An arginine on an exposed loop stands out on our target, the UPF0235 protein KDB31_10990 from Acidimicrobiales. Our binder is a nanobody.

Target sequence: MSEAVWAQQTDRGWVLRIRVQPSAGRSKVVGEHGGALKVRVAAPANEGKANAELVRFLAKTLGVSRGSVELVSGERSRDKAVAVQCDADAIQGLASDLRGR

Starting nanobody: DVQLVESGGGLVQPGGSLRLSCAASGDTSGIFSTGWYRQAPGKQRELVATIFLRDRTKYADSVKGRFTISRDNAKNTVYLQMNSLRPEDTAVYYCNALSLKGDRISGEYWGQGTLVTVSS

Modelled complex:
């Protein structure tokens, strides 16, 4: 099973490399792009709501509390780093879902 | 390279207080998060508290309301104020820092630890 190139493990959990795509539809993981996890975010572009929705969506997707997710880089960029306190199983589950597509 | 030095540990009675310090030196510009872990004898090391760049903080449930993490950027120092200490807080406390370059982890650093003993 290959490791996800978009996730780096630390003693505190994981730091994810995220490429954000604004969307009028539902938030969803779209796939991988350039070593990042590509995520559509259901929020207006160019507002702080996109960052808040990304955090909410990742917490829900990985099965952790909102407090376990922190945007740590790229606040005004589509290319972001997000720190997540979660088990490796959550990361592997998401990676497996992407491979099933 | 980053060096972390903890201080402030010691022996304290239940209900007492201690303040731990974690002083960072070296190339600290990429640090985005500093945290405290603790390890009691025979137990796995556990995360206690974390502080991020914009002073957003997170705590383990077992210490919420009793411990406070804070930062003094002028001194490159992170503090853990521990109030209402209990015997189960006895552990070696370690400081840990994470750094980024761009969107990737560039380093993870640990201090040597400081012992906190809570005992009658």
């Amino acid at each position: 099973m290959s490791e996800a190139v978009w996730a780096q493990q630390t003693d505190r959990g994981w730091v994810l490399r995220i490429r954000v795509q604004p969307s009028a539809g539902r938030s969803k993981v779209v796939g991988e792009h350039g070593g990042a996890l590509k995520v559509r975010v259901a929020a207006p572009a160019n507002e702080g709501k996109a960052n808040a929705e990304l955090v909410r969506f990742l917490a829900k997707t990985l099965g952790v509390s909102r407090g376990s997710v922190e945007l740590v880089s790229g606040e005004r960029s589509r290319d972001k780093a997000v720190a997540v306190q979660c088990d490796a199983d959550a990361i592997q589950g998401l990676a497996s879902d992407l491979r099933g597509r | 390279d980053v060096q972390l030095v903890e201080s402030g540990g010691g022996l304290v009675q239940p209900g007492g207080s201690l303040r731990l310090s974690c002083a960072a030196s070296g190339d600290t510009s990429g640090i985005f998060s500093t945290g405290w872990y603790r390890q009691a004898p025979g137990k796995q090391r556990e995360l206690v508290a974390t502080i991020f760049l914009r002073d957003r903080t997170k705590y383990a449930d077992s210490v919420k309301g009793r411990f406070t993490i804070s930062r003094d950027n002028a001194k490159n120092t992170v503090y853990l104020q521990m109030n209402s200490l209990r015997p189960e807080d006895t552990a070696v406390y370690y400081c840990n820092a994470l750094s980024l370059k761009g969107d990737r982890i560039s380093g993870e650093y640990w201090g040597q630890g400081t012992l906190v003993t809570v005992s009658s």

Every structure and every effect on binding here is a computer's prediction, not a measurement. Numbering runs sequentially along each chain, without an antibody scheme. Each round makes one or more swaps in the template, our best nanobody so far.

## Round 1: S33Y

How would you tag S33Y, in CDR1: better, worse or a tie?

Result: Predicted worse. S33 hydrogen-bonds to that loop arginine, target R12, whereas the tyrosine variant finds no reliable placement on the target. The ring may be too bulky here.

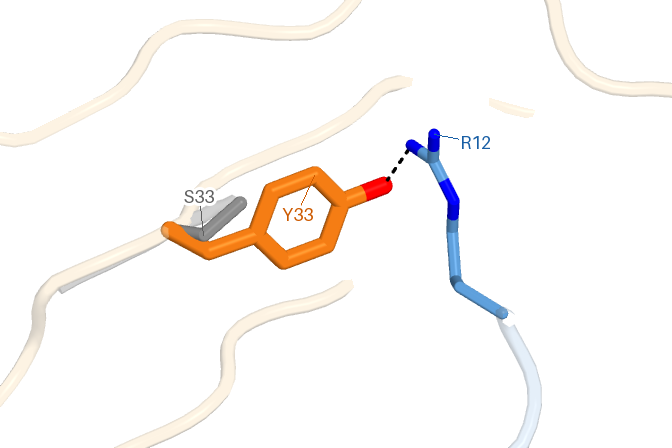
S33Y beside target R12, with the old side chain gray, the new one orange and the target blue. Here and below, any dashes link polar atoms that lie close in one sampled model; a bond that most other predictions lack is treated as absent in the text.

## Round 2: R56N

Where does R56N, in CDR2, stand against the template?

Result: Far ahead in predicted binding, so we keep it. Arginine's salt bridge to target E70 gives way to packing against target G67 and a hydrogen bond to its backbone. Elsewhere, binder F32, Y37 and T50 gain contacts while R45 and F52 lose some. The shorter side chain may let the whole nanobody settle differently.

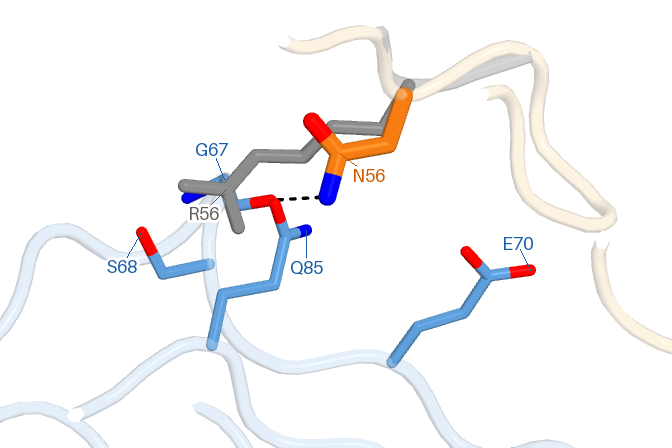
R56N near target G67, S68, E70 and Q85, with the old binder laid onto the new pose.

## Round 3: D103F

Would D103F, in CDR3, bind better or worse?

Result: Better, by prediction, and it joins the template. Aspartate forms a salt bridge with target R17. Phenylalanine instead lies across target R17, D79, K80 and A81, and its backbone hydrogen-bonds to target Q8. Broader packing, or removing a negative charge near target D79, may outweigh the lost bridge.

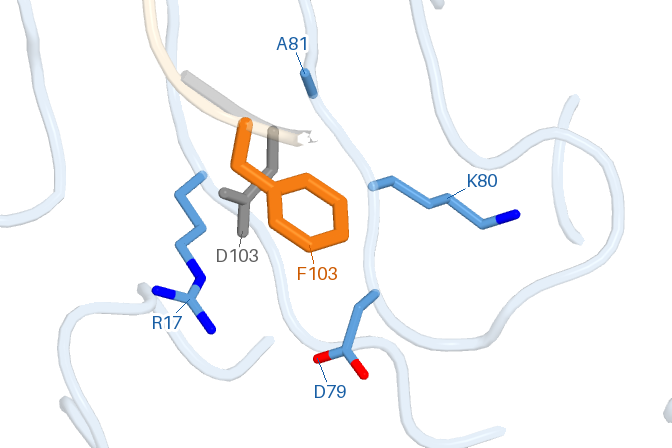
D103F with target R17, D79, K80 and A81.

## Round 4: S33E

Could S33E strengthen the nanobody's hold?

Result: No, predicted binding falls sharply. Glutamate replaces serine's hydrogen bond to target R12 with a salt bridge, but binder F52 loses that arginine, and both F32 and F52 lose target A83. Together with the tyrosine result, this suggests that small size matters more here than complementary charge.

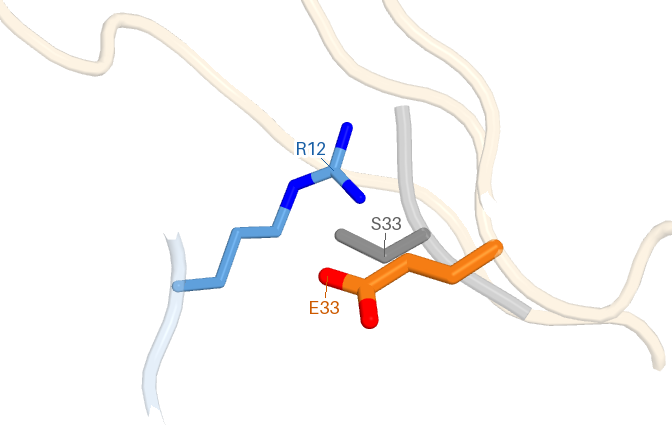
S33E beside target R12.

## Round 5: T34D

Is T34D, in CDR1, bad news for binding?

Result: Yes, predicted binding suffers. Threonine only grazes target R12, while aspartate gains a backbone hydrogen bond to it. The contacts do not explain the decline.

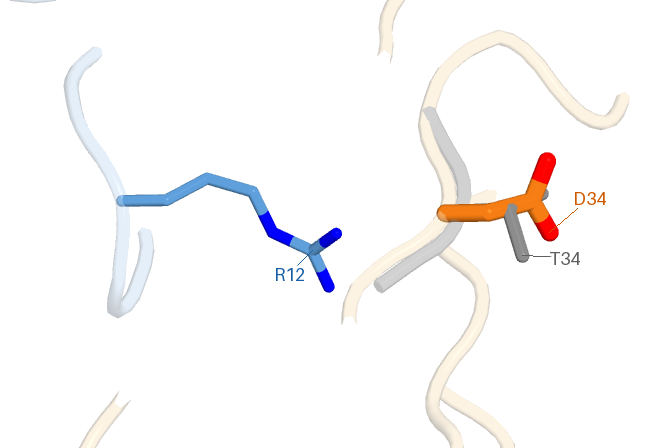
T34D beside target R12.

## Round 6: F52L and K58N

Better, worse or a tie for F52L with K58N, both in CDR2?

Result: A predicted tie, so the template stays. F52 rests against target R12, A83 and Q85, whereas leucine meets target E70. N58 hydrogen-bonds to target Q85, which lysine only brushes. Gains and losses may cancel.

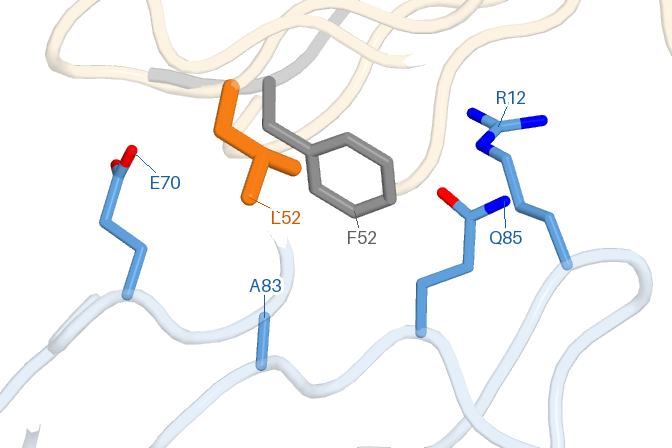
F52L with target R12, E70, A83 and Q85.

## Round 7: K58N

Where does K58N alone stand?

Result: About level in the prediction, and it is not kept. The amide again hydrogen-bonds to target Q85, apparently adding little, perhaps because water serves both groups equally well.

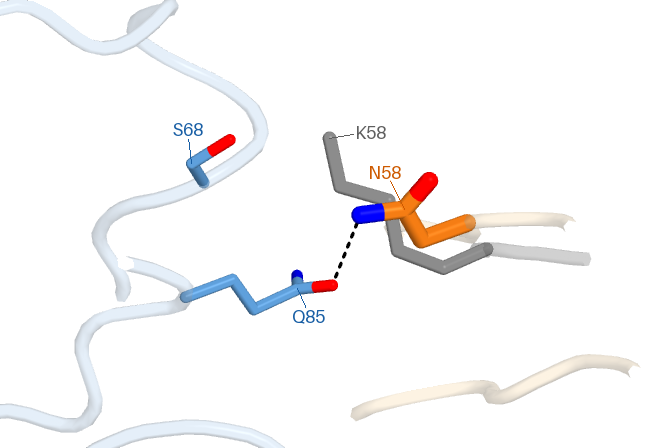
K58N with target S68 and Q85.

## Round 8: I105N

Would I105N, in CDR3, bind more or less tightly?

Result: Much less tightly, as modelled. Isoleucine nestles against target Q8 and V15, with a backbone hydrogen bond to Q8. Asparagine holds no lasting contact, and binder F103 loses its own bond to Q8. The hydrophobic side chain probably anchors this stretch of loop.

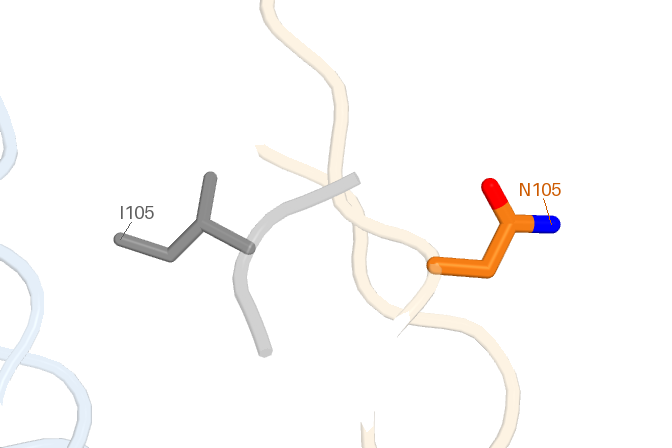
I105N, with the old binder laid onto the new pose and no target residue near enough to draw.

## Round 9: L53V

Could L53V, in CDR2, boost binding?

Result: No, it is expected to weaken it. Both side chains touch target V72, but the backbone hydrogen bond to target E70 disappears, as does binder G102's bond to target S73. Valine branches closer to the backbone and may shift the loop in this template.

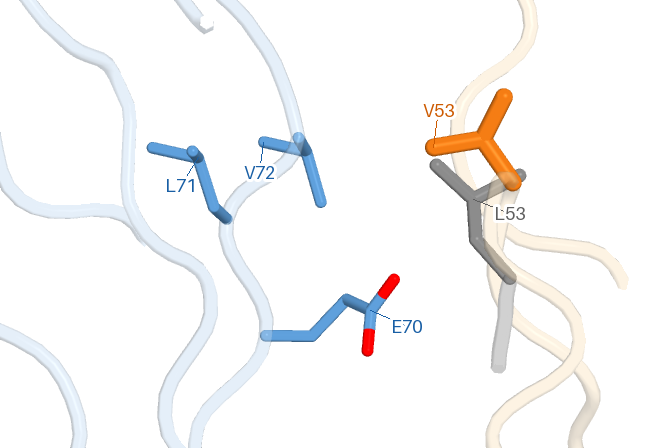
L53V with target E70, L71 and V72.

## Round 10: F103Q

Does F103Q spell trouble?

Result: No, predicted binding is about the same, and F103 stays. Glutamine covers the same four target residues, and a hydrogen bond to target D79's backbone replaces the one to Q8. This patch seems to suit a long, uncharged side chain, aromatic or not.

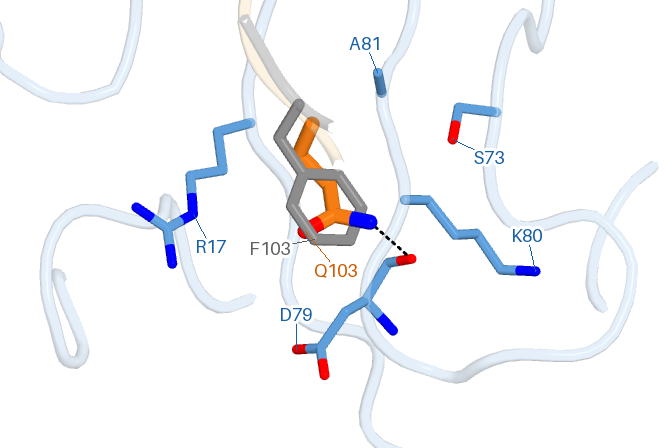
F103Q with target R17, S73, D79, K80 and A81.

## Round 11: F32D

Which tag fits F32D, in CDR1: better, worse or a tie?

Result: Far worse, as computed. Phenylalanine covers target V15, V72 and A83, and with aspartate no dependable pose emerges. A short, charged group is probably a poor partner for this hydrophobic strand surface.

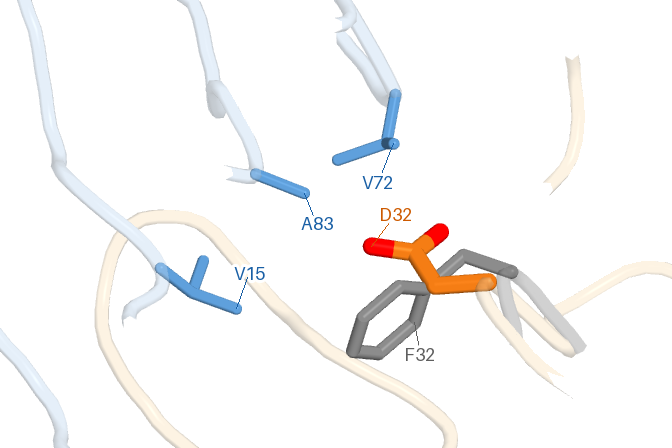
F32D near target V15, V72 and A83, with the variant laid onto the earlier pose.

## Round 12: L100N

Where would you place L100N, in CDR3, relative to the template?

Result: Far behind, by prediction. Leucine only skims target V15, V72, S73 and A81. Asparagine gains a hydrogen bond to S73, but binder F103 loses its contacts with target Q8 and A81. Even a lightly touching leucine may support its neighbours.

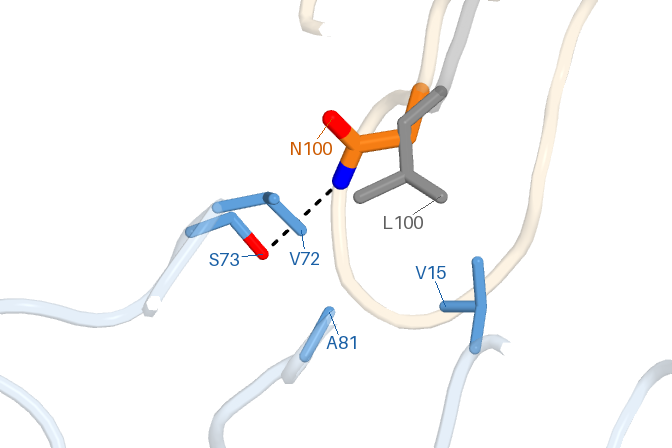
L100N with target V15, V72, S73 and A81.

## Round 13: F52L, L53V, K58N and G102N

Would F52L, L53V and K58N, joined by G102N in CDR3, bind better or worse?

Result: Predicted better, and all four carry forward. L52 trades target R12, A83 and Q85 for E70, V53 keeps target V72, and N58 makes no consistent contact. N102 grazes target R17, and backbone bonds to target E70 and S73 are lost. Elsewhere, binder Y37, R54 and L100 gain contacts with target D11, E75 and A81, respectively.

The CDR2 swaps were neutral or harmful in earlier rounds, so context seems to matter. G102N is not tested alone, so we cannot give it the credit.

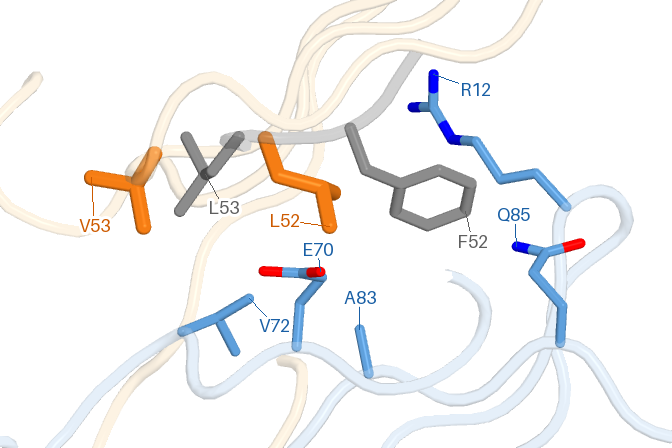
F52L and L53V with target R12, E70, V72, A83 and Q85.

## Round 14: N56T and L100N

Could N56T with L100N tighten binding?

Result: No, computed binding drops steeply. Threonine keeps a hydrogen bond to target E70 but loses the packing there and the bond to target G67. N100 trades packing against target A81 for a bond to S73. L100N is a suspect, given its earlier showing, but either swap could contribute.

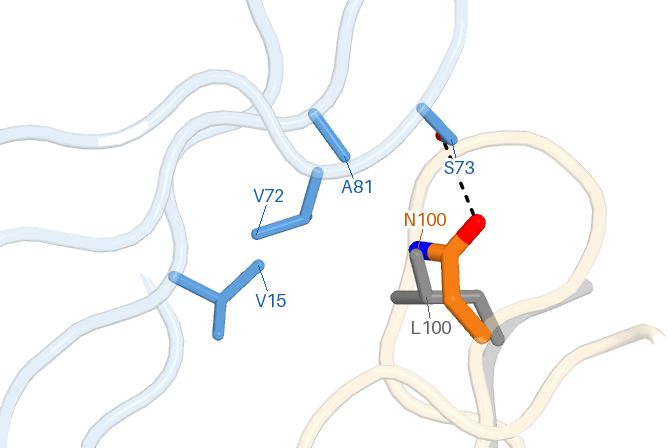
L100N beside target V15, V72, S73 and A81.

## Round 15: L52I, N96G, L100K and F103S

Are L52I, N96G, L100K and F103S together bad news?

Result: Yes, predicted binding suffers badly, with no trustworthy pose. In the template, L52 meets target E70, N96 hydrogen-bonds to target R12, and L100 and F103 pack around target A81. Removing a hydrogen-bonding amide, adding a charge and shrinking a ring could each hurt, and we cannot divide the blame.

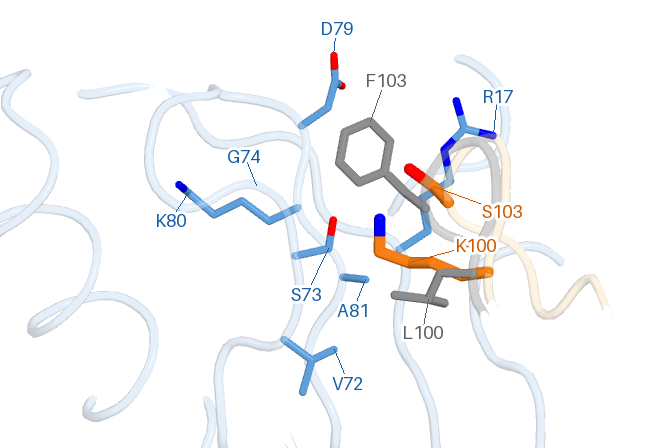
F103S and L100K near target R17, V72, D79 and A81, with the variant laid onto the earlier pose.

## Round 16: R54S and E108S

Better, worse or a tie for R54S in CDR2 with E108S in CDR3?

Result: Better, as predicted, and both are kept. Position 54 exchanges a salt bridge with target E75 for a hydrogen bond to target E70. Position 108 has no stable contact before or after. Serine may fit more easily beside E70, but neither swap is isolated.

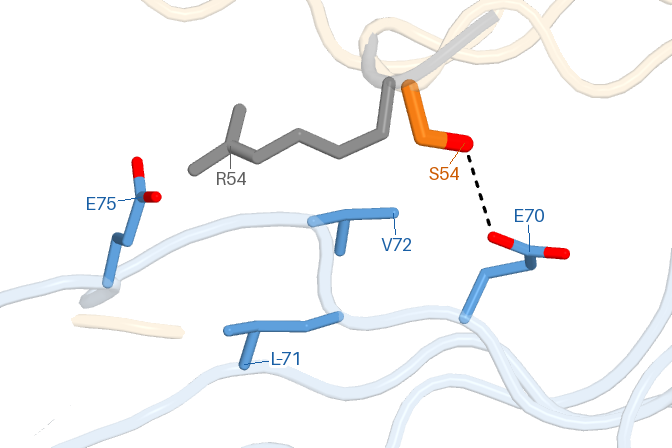
R54S with target E70, L71, V72 and E75.

## What does this target want?

The best design carries F52L, L53V, R54S, R56N, K58N, G102N, D103F and E108S. Its modelled interface is confident, and its predicted binding is far better than the starting nanobody's.

Final sequence: DVQLVESGGGLVQPGGSLRLSCAASGDTSGIFSTGWYRQAPGKQRELVATILVSDNTNYADSVKGRFTISRDNAKNTVYLQMNSLRPEDTAVYYCNALSLKNFRISGSYWGQGTLVTVSS

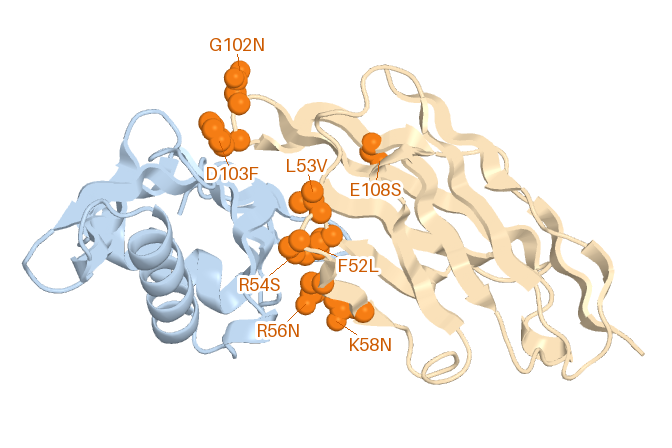
The final complex, with the target pale blue, the binder pale orange and the changed side chains as orange spheres.

The predictions favor hydrophobic side chains at binder positions 32, 100 and 105, facing the target strands around V15, V72 and A81. At 103 they favor a long, uncharged residue, phenylalanine or glutamine, reaching across target R17 and D79 to A81.

Beside target R12 they favor a small serine at binder position 33, with Y37 and N96 supplying further hydrogen bonds. Near target E70 they favor asparagine over arginine at 56 and, less certainly, serine at 54.

They argue against bulk at 33, aspartate at 32 or 34, and asparagine at 100 or 105. They also warn against gaining a salt bridge or hydrogen bond at the cost of the packing around it.